# A minibinder against the RNA polymerase subunit sigma-54

The surface this binder covers is largely helical. One stretch of the target sets small alanines among long, charged side chains, and a second presents a tyrosine with histidine, glutamate and arginine nearby. The target is the bacterial RNA polymerase subunit sigma-54, and the sequence used may represent a single domain.

Target sequence: MRIPLEVTFRHMEPSAAAEARIAEKVAKLEQFFSQLTRCHVIVEAPHEHNRQGKLFQVSIDLTVPGGELLVTRGHNHQSHAHEDLYVAIRDAFDAAKRRLEDYARQQRGDVKQHAQPQVGARVDELEPE

Starting binder, 83 residues: NYNFYYFILSPRYRYLLRKIKIGAREVAESYYKRMKKKYEKKGDKRKLRKIKIIKEKALYKINRARDSDEIDRILDKMFALID

Structure prediction before any mutation:
Amino acid sequence: MRIPLEVTFRHMEPSAAAEARIAEKVAKLEQFFSQLTRCHVIVEAPHEHNRQGKLFQVSIDLTVPGGELLVTRGHNHQSHAHEDLYVAIRDAFDAAKRRLEDYARQQRGDVKQHAQPQVGARVDELEPE
Amino acid sequence: NYNFYYFILSPRYRYLLRKIKIGAREVAESYYKRMKKKYEKKGDKRKLRKIKIIKEKALYKINRARDSDEIDRILDKMFALID
Repeated sequence: MRIPLEVTFRHMEPSAAAEARIAEKVAKLEQFFSQLTRCHVIVEAPHEHNRQGKLFQVSIDLTVPGGELLVTRGHNHQSHAHEDLYVAIRDAFDAAKRRLEDYARQQRGDVKQHAQPQVGARVDELEPE
Repeated sequence: NYNFYYFILSPRYRYLLRKIKIGAREVAESYYKRMKKKYEKKGDKRKLRKIKIIKEKALYKINRARDSDEIDRILDKMFALID
């Protein structure tokens, strides 16, 4: 089954290669976790020009029966935007898969009855705040 | 904003994969150019020959890759071998 996918680019022009890669990765997540109902991916280029490199940020919002799972990853830029964006997308989707694996385990009740999927239980890079 | 219906059709997936490969080859070339410049400054001729071969092998494998996960592994290996 195919789910709705929205890809948003901020502070950069849309990238056909990145969109294609994101679409393929989302399809694999859907194949892995069939309860996924919607996906929204935000790709954001660094907004400022400074002496440091650029930091790309990729956020993935996954809609599941119990709510939404949000994953955000950034990558330190060393002036090679193609490489940094590529790594950021890969890292974000690797994290999204791990988050879905955790969600699936919680659903089965293997460890606990019912856990809040993503609300403030742990503050780290998995929660964009 | 994209509709992912293109993915459910096999010919459309091949078109999608072709776009993915274009981006991946651009990443491979960009990384190679940066590392080539690094080793040129050091005067390391043997490393320069080695990294060119590694990049060419990565490009060949990318062209034959069947999905983006395989491409990710190819690029990760290239980064590690050239570094």

All structures and binding effects described here are computed predictions, and none has been measured.

At the start, binder helix 2 lays L16, K19 and I20 over target A20, while binder Y13 and S68 hydrogen-bond to target E24. The binder's D67, D69, D72 and D76 form salt bridges with a basic patch made of target R21, K25, K28 and R90. Each mutant is built on the working design, meaning the best so far, and is compared with it.

## I8L

The predicted effect of I8L is neutral for binding. Position 8 lies in binder helix 1, and neither isoleucine nor leucine keeps a contact with the target, so the interface has little to gain or lose. The starting binder remains the working design.

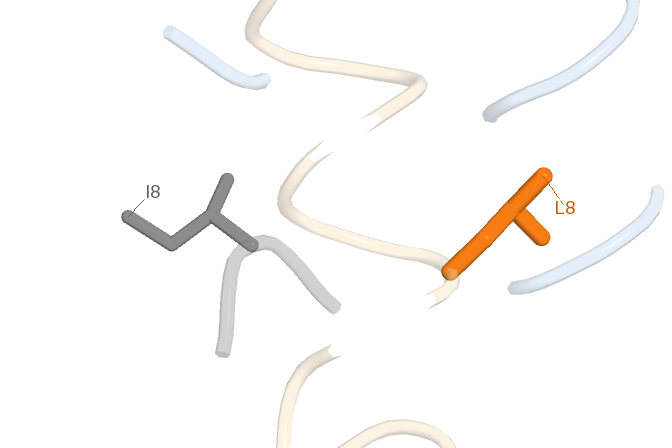
The I8L site, with the old side chain gray and the new one orange; target residues, blue in close-ups, are too distant to be drawn here. Dashes in these pictures mark polar contacts in a single prediction; the text follows the consensus of the predictions, so the two can differ.

## I8V, R34F and D72S

Together, I8V, R34F and D72S greatly decrease the binder's predicted affinity. In the working design, R34 of helix 2 hydrogen-bonds to target H80 and pairs with target E83. Binder D72, in helix 4, forms salt bridges with target R21 and K25 and hydrogen-bonds to target Y86, while binder I8 has no lasting partner.

The mutant cannot be placed reliably on the target, so its contacts are unknown. Neither phenylalanine nor serine can form a salt bridge, a plausible cause, although the blame cannot be divided. The mutant is dropped.

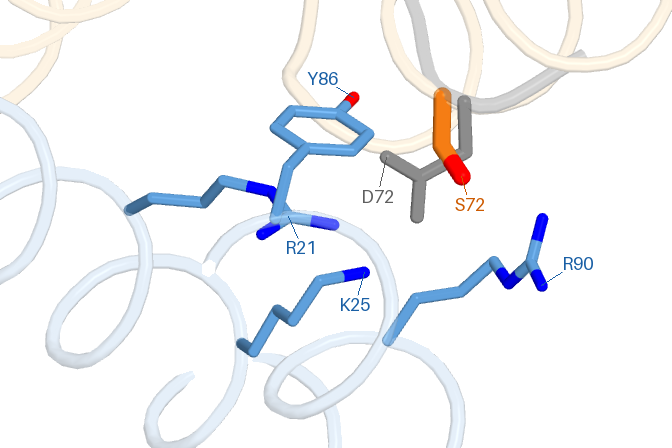
D72S, overlaid on the earlier design's pose, with target R21, K25, Y86 and R90.

## Y2E and L16F

Compared with the working design, the binder carrying Y2E and L16F shows a loss of predicted affinity. Y2, in the binder's N-terminal loop, grazes target L5, V7 and E19, whereas glutamate holds no contact. In helix 2, F16 rests on target A20 as leucine does, but binder F7 loses target A27, binder I20 loses target E24, and binder R34 loses its hydrogen bond to target H80. The larger ring may disturb the seating, though either substitution could be responsible. Neither is kept.

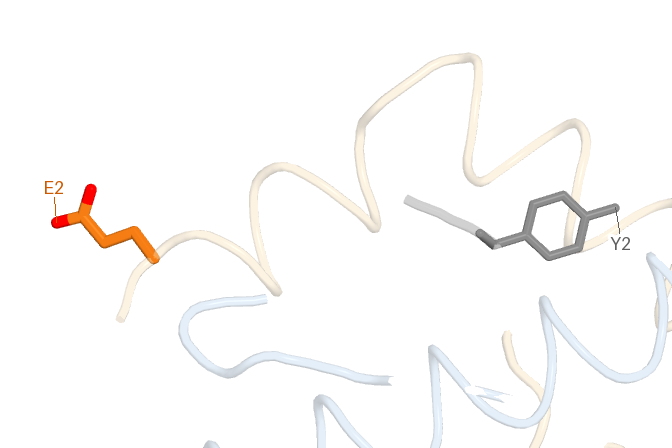
The Y2E site, with no target residue near enough to be drawn.

## Y2F and K61E

The Y2F and K61E mutant is predicted to engage the target more strongly than the working design does. Where tyrosine only brushes the surface, binder F2 settles against target M1, R2, A27, E30 and Q31. Binder L16 also extends its contacts to target A23 and E24. Position 61, in binder helix 3, has no steady partner before or after.

Without a hydroxyl to desolvate, the ring may be easier to bury. That points to Y2F, but an effect of the charge reversal cannot be excluded. Both substitutions enter the working design.

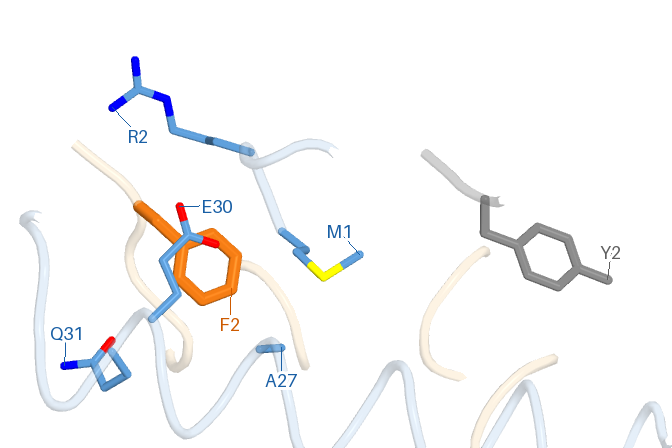
Y2F with target M1, R2, A27, E30 and Q31.

## L16Y

L16Y strongly destabilizes the modelled complex. Leucine in binder helix 2 spans target A20, A23 and E24, while tyrosine reaches only the first. Binder F2, F7 and K19 also lose target E30, A27 and A20, respectively. Alanines let helices approach closely, and the bulky ring probably props this junction apart. Leucine stays.

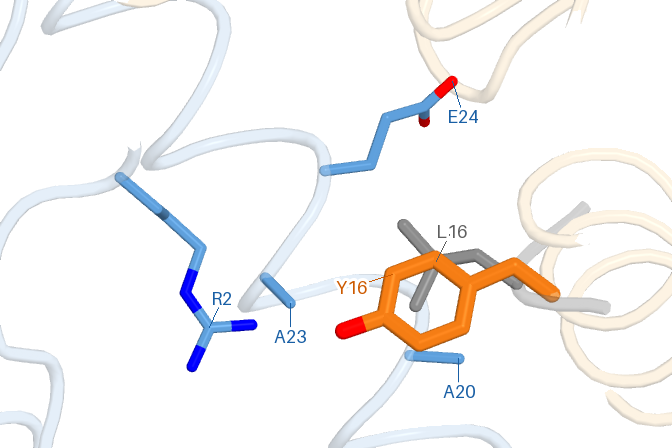
L16Y with target R2, A20, A23 and E24.

## N1Q, L16I and E26R

The computed effect of N1Q, L16I and E26R is unfavorable for binding. Before and after, the binder's first residue only skims target R2, and position 26 of helix 2 only skims target H82. Binder I16 retains target A20 but gives up A23 and E24, and binder D67 and D72 no longer lie against target K28 and R90, respectively. Isoleucine branches closer to the backbone than leucine, so shape may matter here as well as size, though L16I is not tested alone. The mutant is set aside.

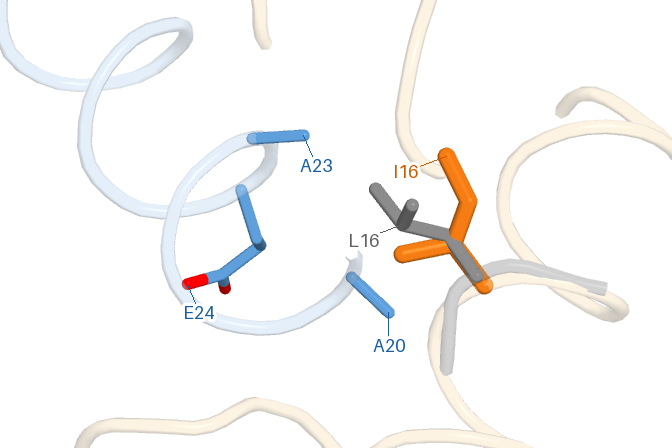
L16I with target A20, A23 and E24.

## N1Q, F4V and D69E

Within the binder, N1Q, F4V and D69E decrease the expected affinity. In the working design, F4 of helix 1 covers target A27, K28 and Q31, with a backbone hydrogen bond to the last; valine merely touches target Q31. In binder helix 4, D69 pairs with target K25 and K28, but the longer glutamate pairs only with K28. Binder residue 1 stays marginal. Reduced packing and the lost salt bridge are both plausible causes, and nothing is carried forward.

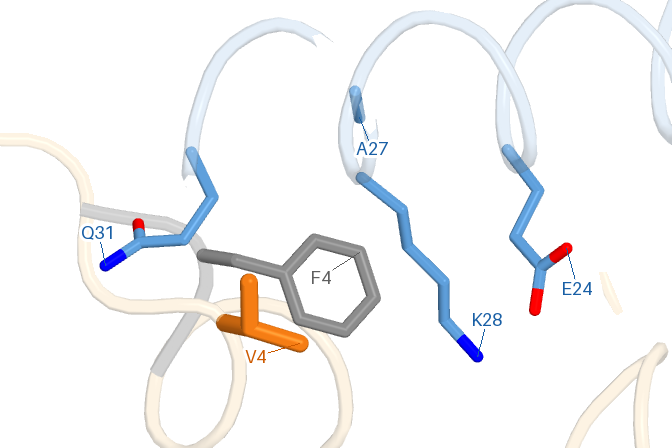
F4V with target E24, A27, K28 and Q31.

## I20V

The I20V mutant is predicted to engage the target about as strongly as the working design. Although one carbon smaller, valine in binder helix 2 still meets target A20, R21 and E24. Binder F2 leaves target M1, R2 and A27, while binder F4 gains target F32 and binder F7 gains target Q31, shifts that may offset one another. Isoleucine is retained.

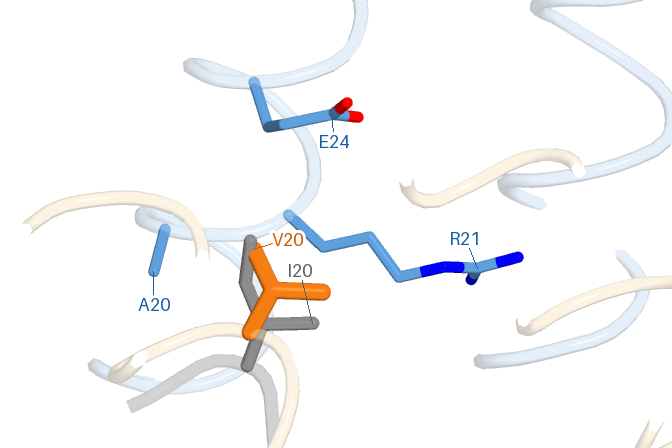
I20V with target A20, R21 and E24.

## F4H and K19G

F4H with K19G greatly destabilizes the predicted complex. Histidine in binder helix 1 hydrogen-bonds to target Q31 but loses phenylalanine's packing against target A27, K28 and Q31. In binder helix 2, glycine gives up lysine's contact with target A20 and scarcely reaches target A17. A more polar ring and a helix-weakening glycine could each be costly, and their effects are not separated. Both are discarded.

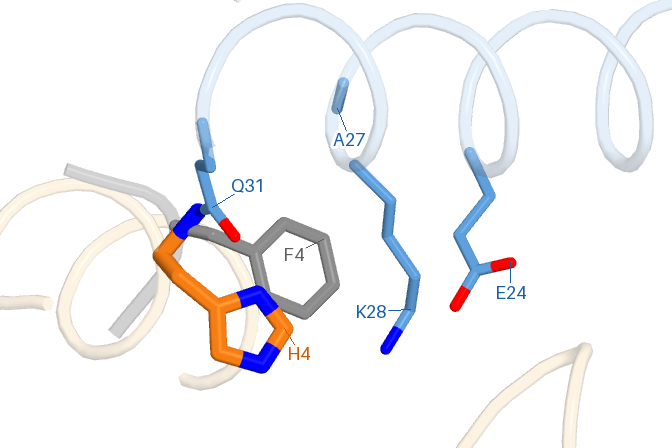
F4H with target E24, A27, K28 and Q31.

## L9K, L75I and D83N

Relative to the working design, the binder carrying L9K, L75I and D83N shows essentially no change in predicted affinity. Binder positions 9, in helix 1, and 83, at the C terminus, make no lasting contact in either form. In helix 4, I75 leans on target Y86 as leucine does. Binder D72 loses its packing against target R90 without evident net cost. The working design stands.

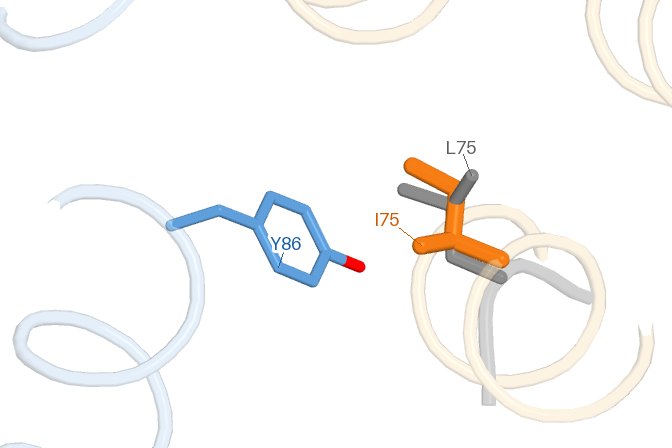
L75I with target Y86.

## L75V

L75V is computed to be neutral for binding. Valine in binder helix 4 still reaches target Y86, although binder S30 loses touch with target H82. The tyrosine appears to accept several aliphatic shapes. Leucine remains in place.

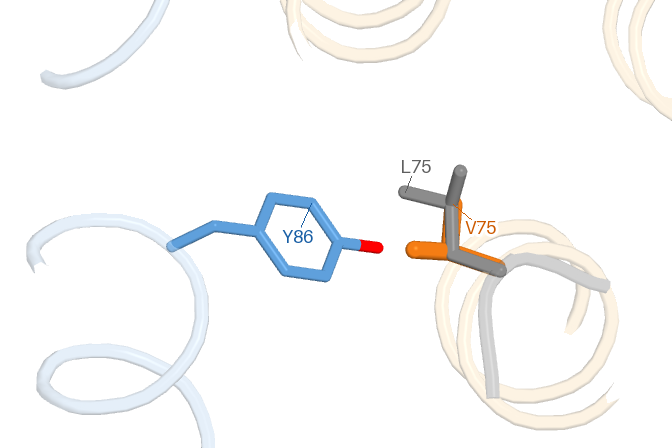
L75V with target Y86.

## F4W

Within the binder, F4W does not appreciably alter predicted affinity. Tryptophan preserves the helix 1 contacts with target A27, K28 and Q31, including the backbone hydrogen bond, and adds target E24. The site seems to have room for a larger aromatic ring without rewarding it. The working design keeps F4.

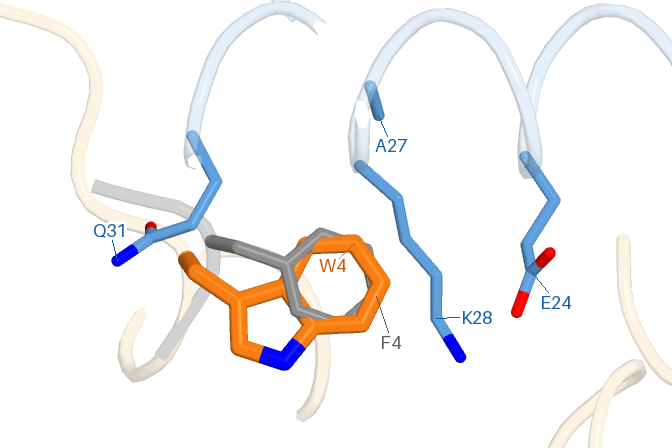
F4W with target E24, A27, K28 and Q31.

## K19Q

Compared with the working design, the binder carrying K19Q shows a gain in predicted affinity. Both side chains reach from helix 2 to target A20, and binder L16 actually loses target E24, so the contacts do not explain the gain. Removing a positive charge near a basic target helix is one possible reason. K19Q joins the working design.

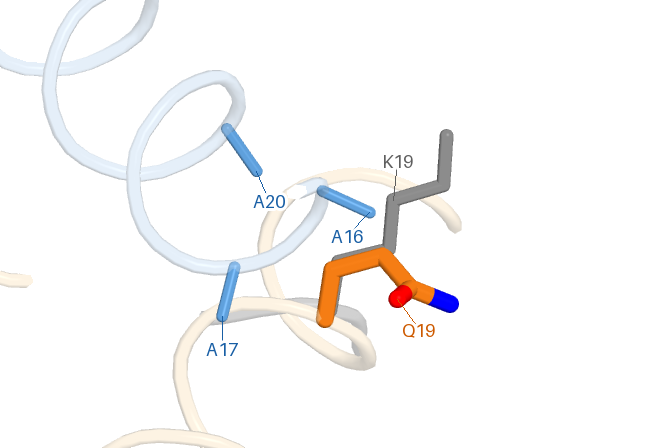
K19Q with target A16, A17 and A20.

## Q19R

The Q19R mutant is expected to engage the target less strongly than the working design. Binder Q19 sits against target A20, whereas arginine only brushes target A17 and A20. With both lysine and arginine behind glutamine, this position seems to prefer an uncharged side chain that can cover the alanine. Glutamine stays.

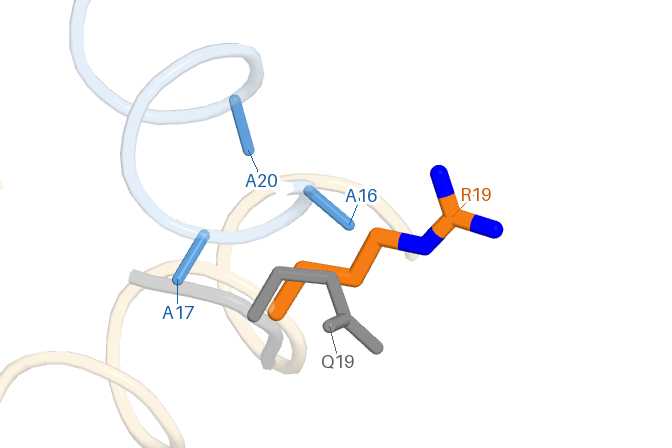
Q19R with target A16, A17 and A20.

## F4L

F4L destabilizes the modelled complex. Leucine in binder helix 1 holds target K28 and Q31 but misses A27, and a new contact between binder E26 and target H82 does not compensate. This single substitution suggests that hydrophobicity alone is insufficient and that the breadth of an aromatic ring matters. It is not adopted.

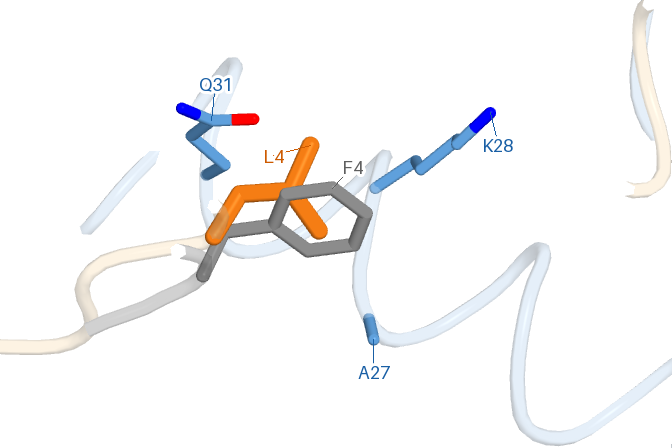
F4L with target A27, K28 and Q31.

## R12Y, Y31F and D83N

The predicted effect of R12Y, Y31F and D83N is favorable for binding. In binder helix 2, R12 has no steady partner, while Y12 lightly touches target A23. Further along that helix, F31 keeps tyrosine's packing against target E83 and adds a hydrogen bond to it through the backbone. Because a phenyl ring cannot supply that bond, a small change in seating is likely.

The binder's terminal residue 83 remains out of contact, and D83N has already appeared in a neutral mutant. Positions 12 and 31 are therefore the likelier contributors, but neither is isolated. All three substitutions are carried forward.

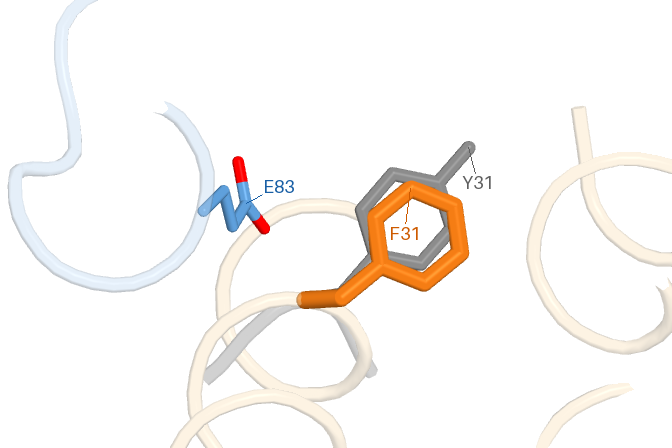
Y31F with target E83.

## L9K

On its own, L9K leaves the binder's predicted affinity about the same. Neither leucine nor lysine at this helix 1 position maintains a target contact, which fits its tolerance of a new charge. The working design is unchanged.

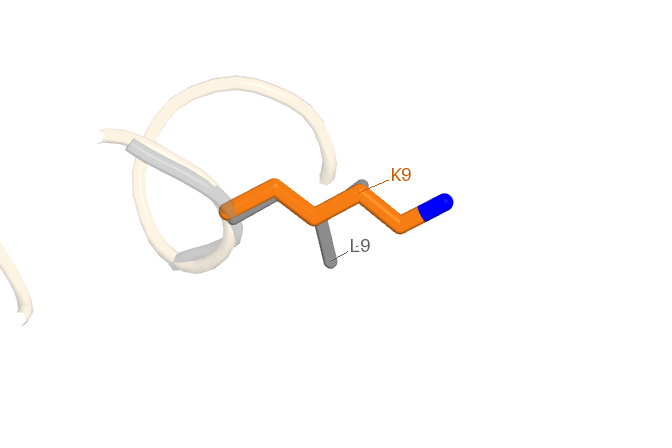
The L9K site, with no target residue near enough to be drawn.

## F4I and Y12F

Against the working design, the binder carrying F4I and Y12F shows a loss of computed affinity. In helix 1, I4 keeps target A27 and Q31 and makes a backbone hydrogen bond to the latter, but loses target K28. In helix 2, F12 lacks tyrosine's light touch on target A23. Binder L16 also loses that alanine, and binder D67 and D69 stop packing against target K28. The result fits a preference for a broad ring at binder position 4, though Y12F may contribute. Neither is kept.

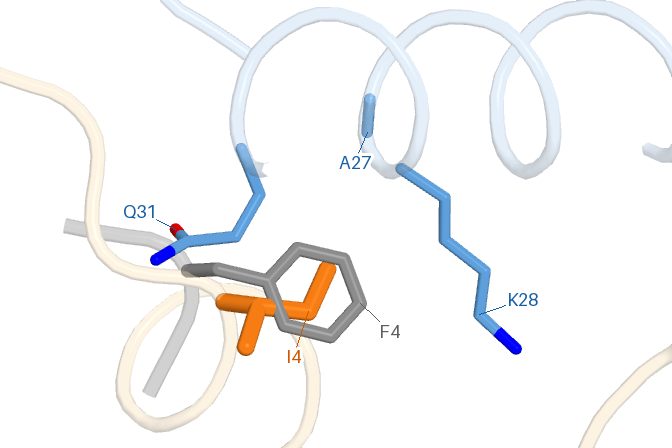
F4I with target A27, K28 and Q31.

## The resulting design

The best design carries Y2F, R12Y, K19Q, Y31F, K61E and D83N. It is predicted to bind far better than the starting binder, and its interface is modelled with confidence.

Final sequence: NFNFYYFILSPYYRYLLRQIKIGAREVAESFYKRMKKKYEKKGDKRKLRKIKIIKEKALYEINRARDSDEIDRILDKMFALIN

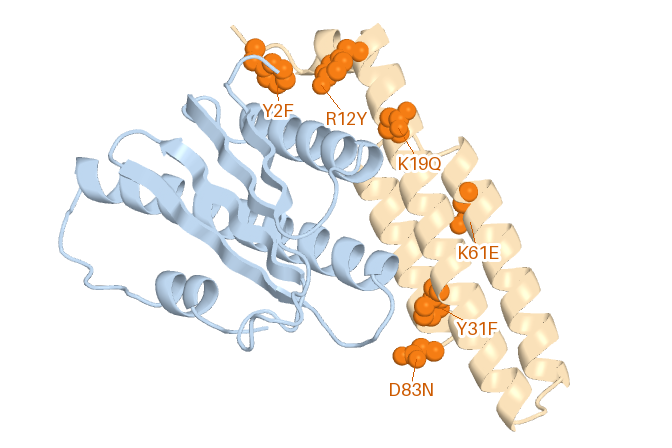
The final complex, with the target pale blue, the binder pale orange and side chains that differ from the start as orange spheres.

## What this target wants from a binder

The predictions favor hydrophobic aromatic rings around target A27: phenylalanine at binder position 2, and phenylalanine or tryptophan at position 4. Over target A20 and A23, they favor leucine at binder position 16 and uncharged glutamine at 19. Binder positions 20 and 75 accept a smaller aliphatic residue, while binder Y12 and F31 are supported only as part of a combination.

The modelled polar framework persists from start to finish. Binder Y13 and S68 hydrogen-bond to target E24, binder R34 pairs with target E83, and binder D67, D69, D72 and D76 meet the target's basic patch, although none is tested alone.

The predictions argue directly against binder tyrosine at 16, leucine at 4 and a positive charge at 19. Combined substitutions also caution against other small or polar side chains at 4, phenylalanine or isoleucine at 16, glutamate at 2, glycine at 19, and the removal of salt bridges.